# Shaping a minibinder for the Prp protease

A bulky tryptophan stands out on a helix of our target, the ribosomal processing cysteine protease Prp from Mycoplasma. It shares the site with other aromatic rings, small alanines and several charged side chains.

The target sequence, possibly a single domain: MIKIEFSKDSLLVSGHANFAPKGQDIVCAAVSALVTGSAEIWKDLPSVKISIKENSYSFHFLEKDDKLAWELKFLLSHLKIIASNYPRCVKFIWEG

The starting minibinder, 90 residues long: YFFFFFSDNIAEDVKKIVTLSRKALLEVVSEAKSEEIADSLFERYIKAFKLFFKLLLKNSKLSEEEKKEIKEIEKEVLKEIDELRKKYRA

In silico complex, binder last:
């Protein structure tokens, strides 16, 4: 199961999908592509602090210009709709 | 009961993910009401899907038949994205 936690200016994506059924592999690939793609796009932005640990990605948004705010809104909307349709694979928690 | 949410056909799950992603993109693009922001979001969408299909096609759990289906879906998705982007700019 993948867990996505968003709170104010902090996004944490954690979990492990190593032995997921074939259908869950598709969903995990989708989440992985979104999260790792975002990390690569934002890696050179001083306004985003990214921590990569074993089985987790942590994003801290220190400042958000319009472009970054909309990019984050799209990422969250995308992750939320995936979690809503695949609740046994992905849990999305929004605290604020 | 809840296993009904997972298809036995991998191509159907891929198509569902694409449909959900397109919905998320179009909602946010509509809210932004900015050509510059929309263009950025389309570039993000394209990059995400190219990586998604790359990850799927590297997965050794897929049969050669399943990989062929996914490659056909990829071609359709990339063509659809190009058409959507042109339509938005018009």
């Amino acid at each position: 199961m993948i867990k996505i936690e968003f709170s104010k200016d902090s996004l944490l994506v954690s979990g492990h999908a190593n032995f997921a059924p074939k259908g869950q592999d598709i969903v995990c690939a989708a989440v992985s592509a979104l999260v790792t793609g975002s990390a690569e796009i934002w890696k050179d932005l001083p306004s985003v602090k990214i921590s990569i640990k074993e089985n987790s990605y942590s994003f801290h948004f220190l400042e958000k210009d319009d472009k970054l705010a909309w990019e984050l809104k799209f990422l969250l909307s995308h992750l939320k709709i995936i979690a809503s349709n695949y609740p046994r694979c992905v849990k999305f928690i929004w605290e604020g | 009961y809840f296993f009904f949410f997972f298809s036995d056909n991998i191509a159907e799950d891929v198509k569902k993910i694409v449909t959900l992603s397109r919905k998320a993109l179009l909602e946010v693009v509509s809210e932004a009401k900015s050509e510059e922001i929309a263009d950025s979001l389309f570039e993000r969408y394209i990059k995400a899907f190219k990586l998604f299909f790359k990850l799927l096609l590297k997965n050794s759990k897929l049969s050669e038949e399943e990989k062929k289906e996914i490659k056909e879906i990829e071609k359709e998705v990339l063509k659809e994205i190009d058409e959507l982007r042109k339509k938005y700019r018009a």

The binder meets the target mainly through its second and third helices, and both touch that tryptophan, target W70. All structures and outcomes here come from computation, with nothing measured at the bench. Each step makes one or more mutations in the binder and compares the result with the running best.

## Step 1: F3N/F6L/K23V

With F3N/F6L/K23V, is binding tightened or loosened? Seemingly neither, by the prediction.

In the binder's first helix, L6 keeps the phenylalanine's contacts with target G23, Q24 and Y86 but loses C89. Binder N3 and V23 only graze the target. The starting design remains the running best.

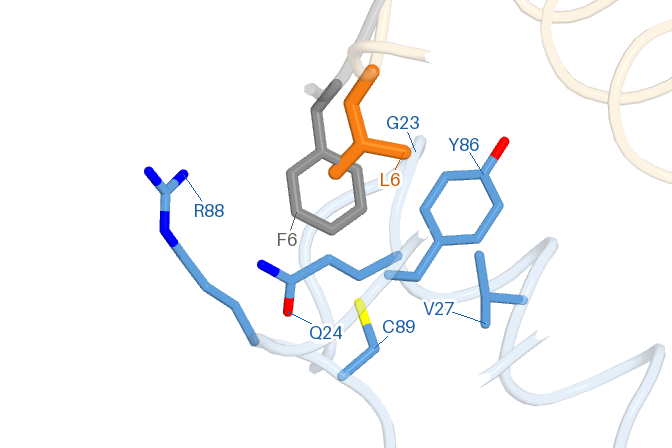
F6L is shown with the old side chain in gray, the new one in orange, and target residues including G23, Q24, Y86 and C89 in blue. Only one of the repeated predictions is pictured each time, with dashes for its possible hydrogen bonds; the text follows the consensus of the predictions, so the two can differ.

## Step 2: K16R

How does K16R stack up against the running best? Roughly level in predicted binding.

The lysine, in the second helix, rests against target N85 and Y86. Arginine keeps the positive charge and trades those contacts for a hydrogen bond to N85, apparently an even exchange, so the lysine stays.

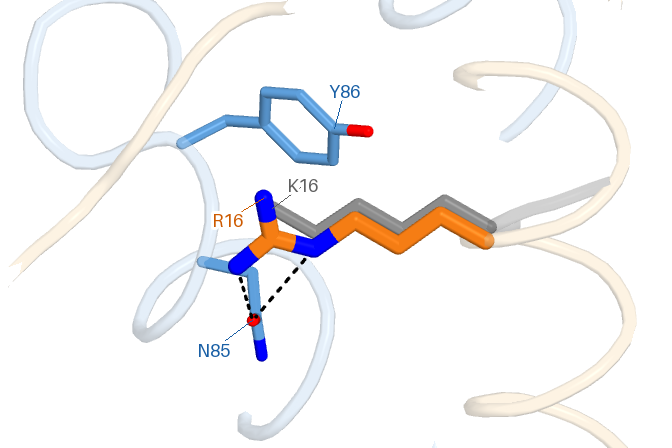
K16R beside target N85 and Y86.

## Step 3: R44M

Is R44M worth making? Probably, yes: a gain in binding is predicted.

In the third helix, arginine hydrogen-bonds to target S38 and lies against I41, W42 and E71. Methionine gives up the bond, keeps the other contacts and adds target F74. Binder K47 and L51 also reach target G37 and T36, respectively. A flexible, uncharged side chain may suit this largely hydrophobic patch better. R44M is carried forward.

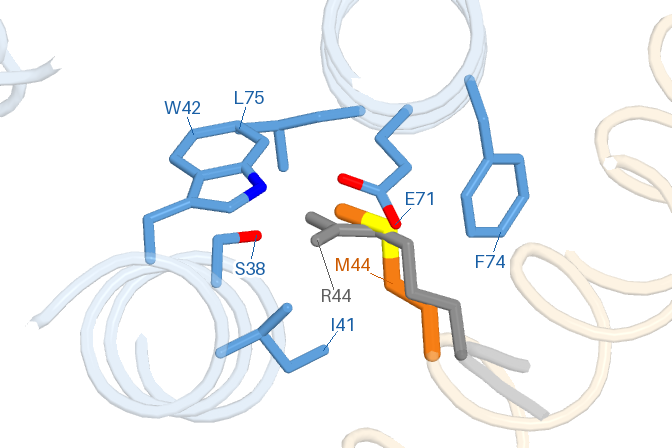
R44M among target S38, I41, W42, E71 and F74.

## Step 4: V28S

Does V28S leave the target bound more firmly? No, about as firmly, according to the prediction.

Valine, in the second helix, touches target W70 and F74, while the smaller, polar serine reaches only F74. This particular contact with the tryptophan seems dispensable. The running best is unchanged.

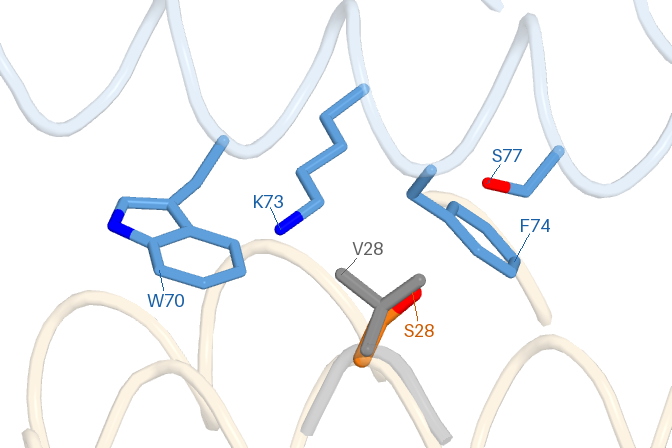
V28S near target W70 and F74.

## Step 5: I17L/A32V/L51Y

Does I17L/A32V/L51Y tend to improve or spoil binding? It is predicted to do neither.

Binder L17 keeps target I26 and Y86 but loses V27 and A30, and binder V32 stays on target W70. Tyrosine at 51 adds target G37 and a hydrogen bond to target E40, while binder L55 leaves target A33. Gains and losses may cancel, and none of these mutations is kept.

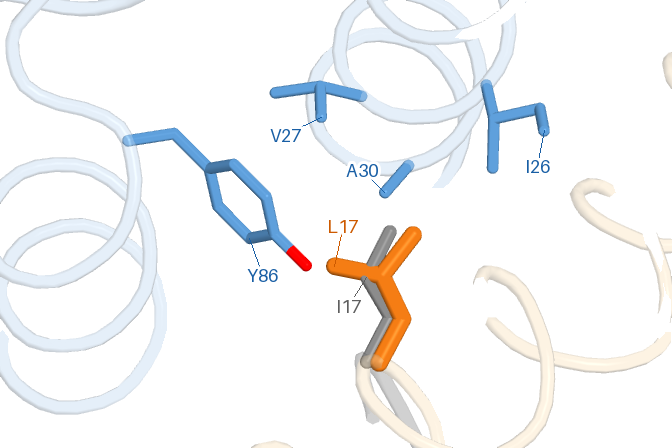
I17L with target I26, V27, A30 and Y86.

## Step 6: K61I

How does K61I alter the interaction? It leaves predicted binding essentially unaltered.

This loop lysine forms a salt bridge with target D25, whereas isoleucine leans on target K22. Salt bridges exposed to water often contribute little, which could apply here. The lysine remains.

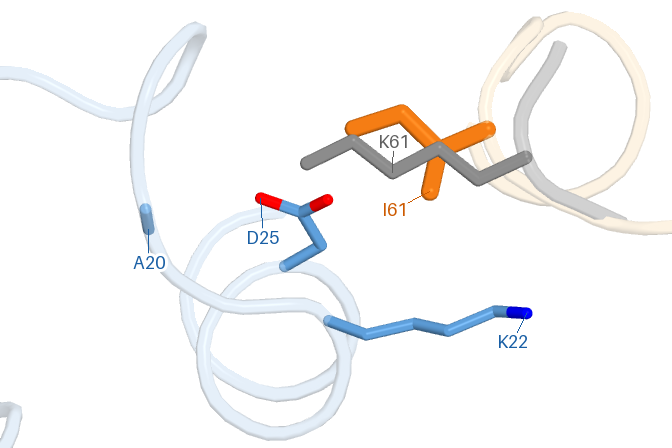
K61I near target A20, K22 and D25.

## Step 7: M44H

Does M44H tighten or loosen the hold? Neither, by the look of the prediction.

Histidine preserves methionine's contacts with target I41, W42, E71 and F74 and adds a hydrogen bond to E71. Being mostly neutral and reaching F74, it may share methionine's advantages over arginine. The running best keeps methionine.

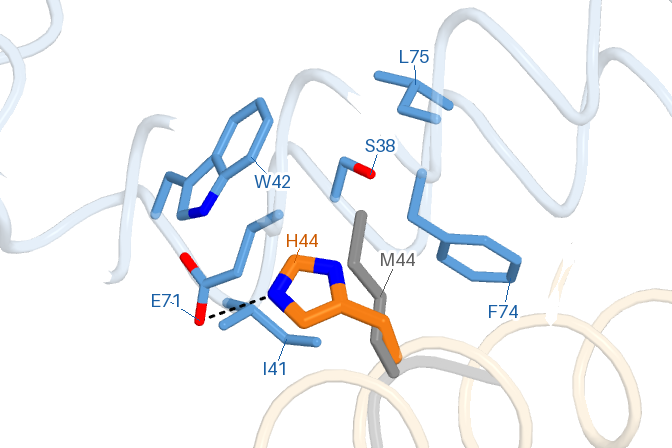
M44H among target I41, W42, E71 and F74.

## Step 8: I37K/F52R/L62A

Where does I37K/F52R/L62A stand against the running best? Behind it in predicted binding.

Binder F52 covers the nonpolar target residues I26, A29 and A30. Arginine loses I26 and brings a charge to that patch. Binder K37 gains a salt bridge with target D66, but binder S40 and L41 lose target E71. Position 62 only brushes the target either way. F52R is a plausible culprit, though it is not tested alone, and the set is dropped.

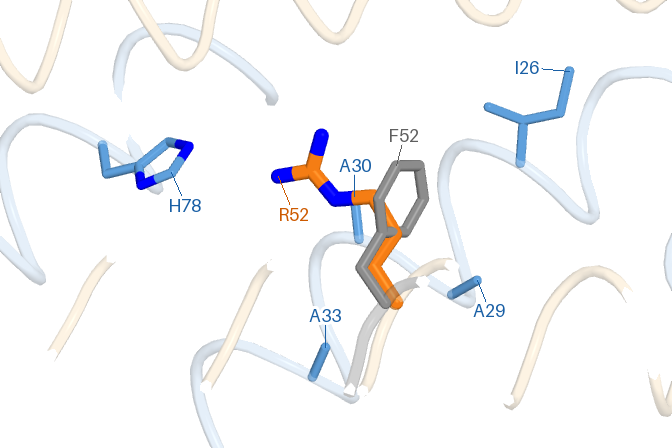
F52R facing target I26, A29 and A30.

## Step 9: S40L

Would S40L be worthwhile? Not for binding, where no real change is expected.

Serine, in the third helix, touches target K67 and hydrogen-bonds to E71. Leucine touches both without the bond, and binder L41 loses target E71. That bond appears replaceable, but the mutation is not adopted.

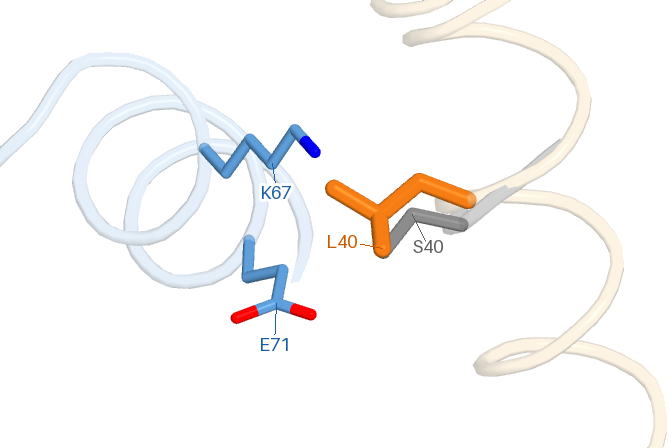
S40L beside target K67 and E71.

## Step 10: I10T

Is the target held more firmly with I10T? No, the computed hold is about the same.

Early in the second helix, isoleucine touches target K22 and I26. Threonine retains only I26, and binder F6 loses target Y86, suggesting some slack at this end of the interface. Isoleucine stays.

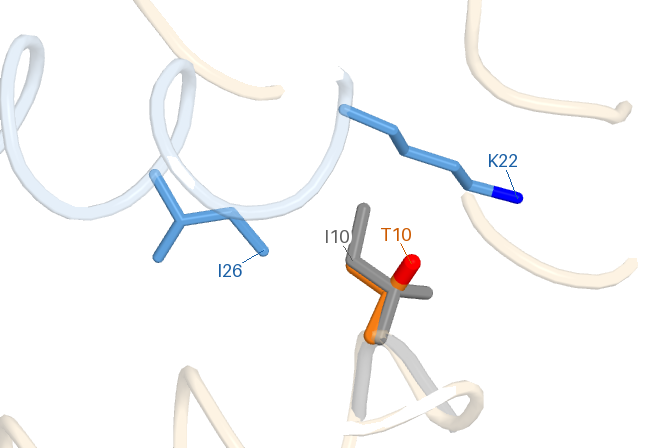
I10T near target K22 and I26.

## Step 11: V28W

Is V28W likely to improve binding or spoil it? The prediction is that it spoils it.

Tryptophan keeps valine's contacts with target W70 and F74, adds K73 and hydrogen-bonds to S77. However, binder E31 loses its salt bridge with target K73, and binder A32 loses target W70. The large ring may win its contacts by crowding its neighbours, and it is discarded.

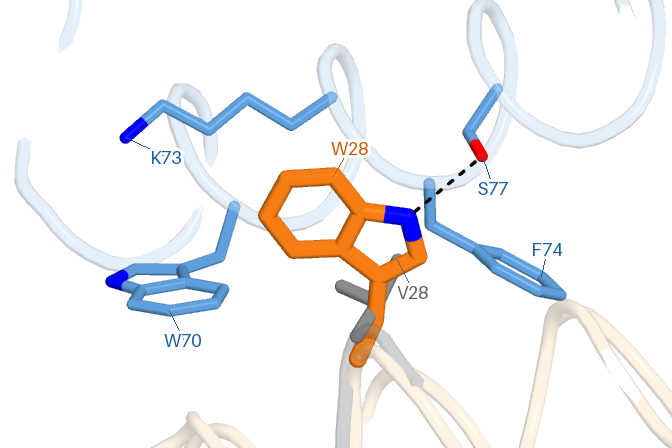
V28W with target W70, K73, F74 and S77.

## Step 12: V14M/A32W/Y45I

What does V14M/A32W/Y45I do to the interaction? It diminishes it, as modelled.

Each position keeps its target partner: I26 for 14, W70 for 32 and F74 for 45. Elsewhere, binder F6 loses target Q24 and Y86, while binder I37 gains target K67. These contacts do not clearly explain the decline or single out a mutation. The running best stands.

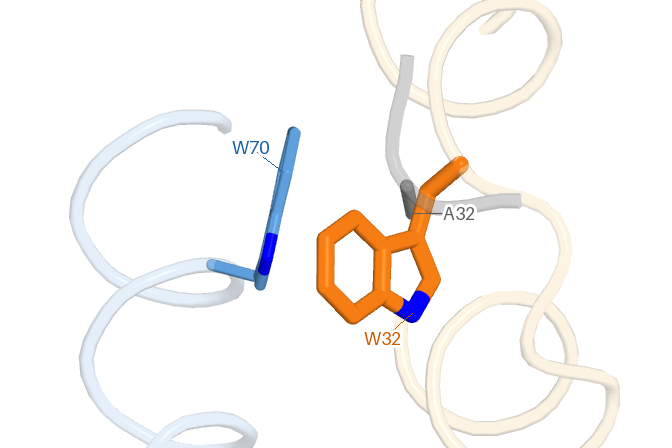
A32W beside target W70.

## Step 13: S40D/A48V

With S40D/A48V, is binding tightened or loosened? Tightened, going by the prediction.

Aspartate replaces serine's hydrogen bond to target E71 with a salt bridge to target K67, though it sits near E71's like charge. Further along the third helix, valine extends alanine's contact with target L34 to A33. Charge pairing, fuller hydrophobic packing or both could be responsible. Both mutations join R44M in the running best.

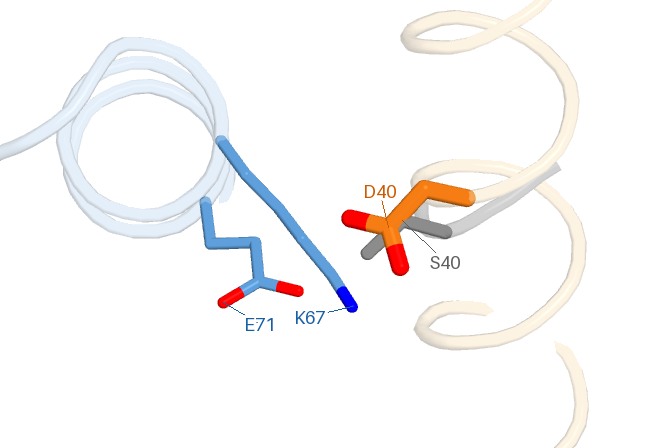
S40D with target K67 and E71.

## Step 14: M44R/L51N/L56V

How does M44R/L51N/L56V compare with the running best? It falls behind in computed binding.

Arginine at 44 forms a salt bridge with target E71, but loses F74 and lies near the positive K67. Asparagine at 51 trades packing against target A33 and T36 for a hydrogen bond to T36, while valine at 56 keeps target I26. Lost hydrophobic contact would fit step 3, although the blame cannot be divided here. None is retained.

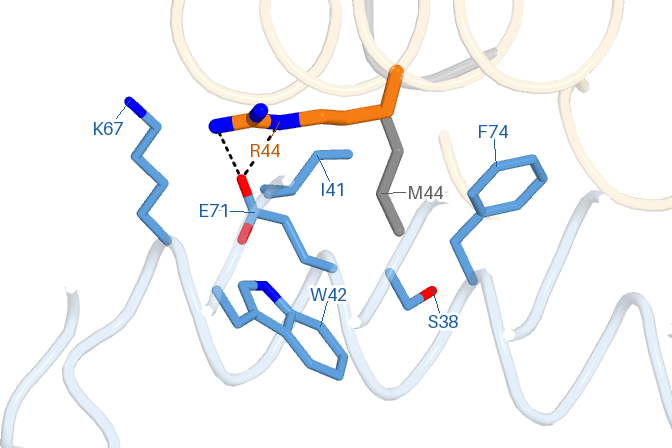
M44R among target I41, K67, E71 and F74.

## Step 15: E12R/Y45Q/K54S

Is E12R/Y45Q/K54S worth a try? Probably, since binding is predicted to rise.

Glutamine at 45 keeps tyrosine's contact with target F74 and adds a hydrogen bond to target H78, while binder S21 loses one to that histidine. Binder D13, K23 and M44 pick up target I26, I81 and S38, respectively.

Positions 12 and 54 have no lasting target contact before or after. The glutamine is therefore a tempting explanation, but the other mutations could act through charge or helix stability. All three are carried forward.

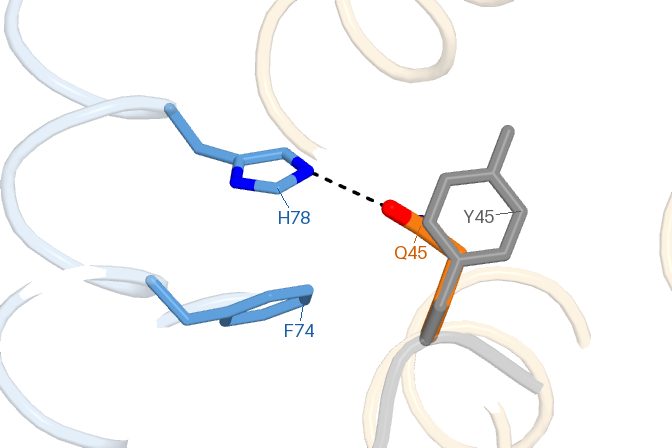
Y45Q beside target F74 and H78.

## Step 16: V28I/M44F/L55M

Does V28I/M44F/L55M grip the target more firmly? No, far less firmly, by the prediction.

Isoleucine at 28 adds target S77, phenylalanine at 44 adds target W42, and methionine at 55 loses target A29. Meanwhile, binder A24 loses target S77 and binder V48 loses target F74. Extra bulk, perhaps the benzene ring at 44, may disturb neighbouring packing, but these modest shifts hardly explain so large a fall. The set is rejected.

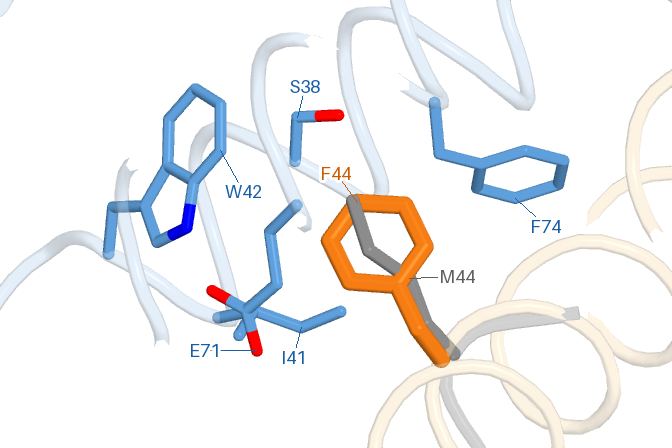
M44F among target S38, I41, W42, E71 and F74.

## Step 17: D13N/V28L

Does D13N/V28L help or harm binding? It seems to do neither in the prediction.

Asparagine at 13 touches target I26 as aspartate does, and leucine at 28 keeps target W70, K73 and F74. Together with steps 4 and 11, this suggests that position 28 tolerates moderate changes in size. Neither mutation is kept.

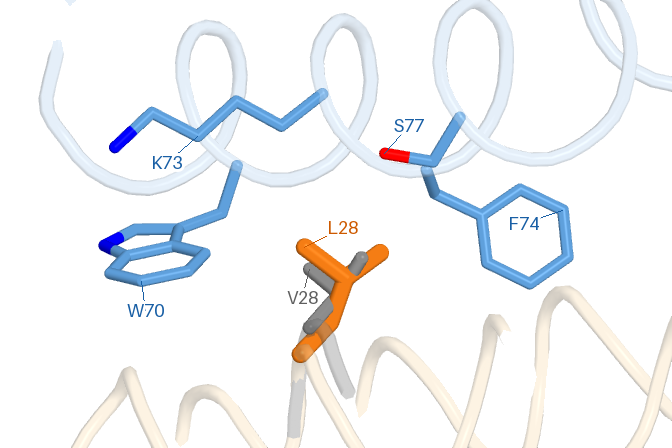
V28L near target W70, K73 and F74.

## Step 18: S21A/A24L/D40M

How does S21A/A24L/D40M change the interaction? It is predicted to weaken it.

Methionine at 40 gives up the salt bridge with target K67. Position 21 goes from a backbone hydrogen bond with target H78 to a glancing contact. Leucine at 24 gains target I81, while binder V28 loses target K73 and F74. Lost polar contacts or crowding could each contribute, and the running best is retained.

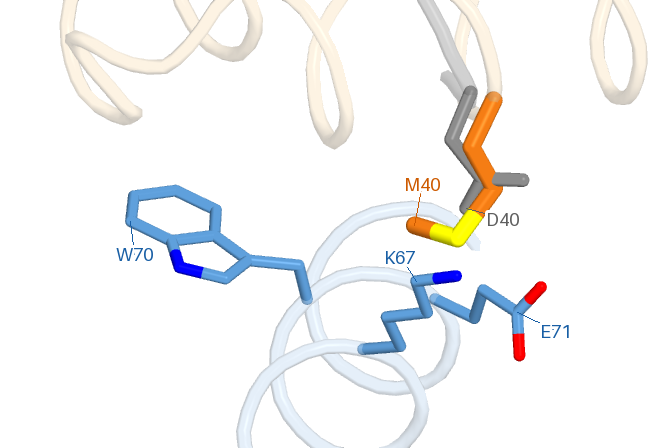
D40M with target K67, W70 and E71.

## Step 19: L56A

With L56A, does binding tighten or loosen? Seemingly neither, as computed.

Leucine, late in the third helix, lies against target I26 and A29, which alanine scarcely reaches. Binder F52 also covers both, perhaps making the loss affordable. Leucine stays.

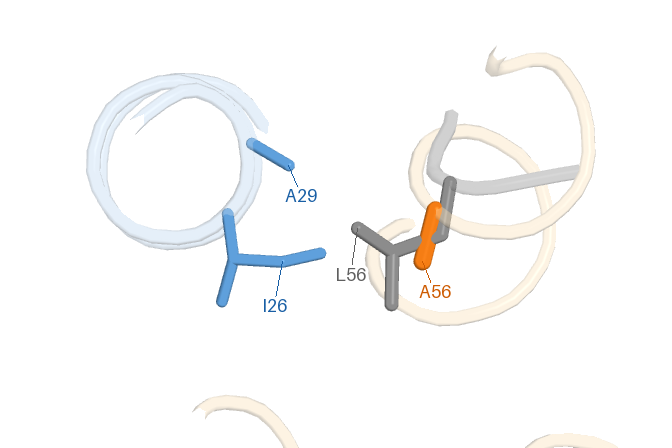
L56A near target I26 and A29.

## The overall best and what Prp favors

The overall best comes from step 15 and carries E12R/S40D/R44M/Y45Q/A48V/K54S. It is predicted to bind far better than the starting design, and its interface is modelled with confidence.

Its sequence: YFFFFFSDNIARDVKKIVTLSRKALLEVVSEAKSEEIADDLFEMQIKVFKLFFSLLLKNSKLSEEEKKEIKEIEKEVLKEIDELRKKYRA

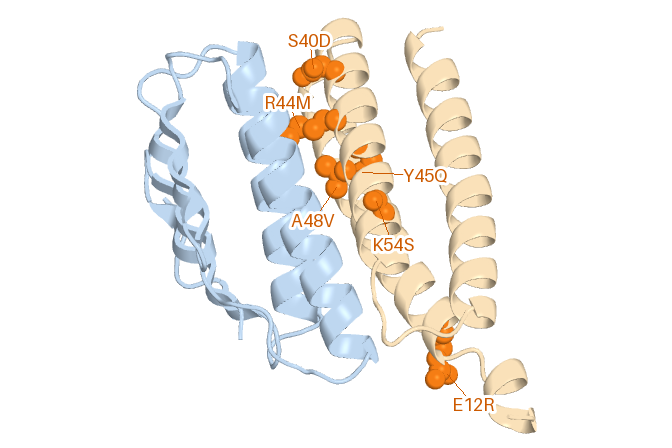
The whole final complex, with the target in pale blue, the binder in pale orange and the side chains that differ from the start as orange spheres.

The predictions favor two binder helices presenting a mostly hydrophobic face. Binder L25, V28, A32, I37 and L41 cover the region around target W70 and F74, while binder I17, V48, L51, F52 and L55 cover the target helix from I26 to T36. The clearest preference is at binder position 44, where methionine outperforms arginine and histidine does about as well as methionine.

Around that face, the predictions favor well-placed polar partners: aspartate at 40 for target K67 and glutamine at 45 for target H78. These, like valine at 48, are supported only as parts of combined mutations. Binder positions 10, 16, 56 and 61 each tolerate the replacement tried.

The predictions disfavor tryptophan at 28, where small or medium side chains suffice. Less certainly, because the mutations come in groups, they warn against charged or polar residues at 51 and 52, phenylalanine at 44, and much added bulk at 24 or 32. On this target, they favor side chains that fit while leaving their neighbours' contacts largely intact.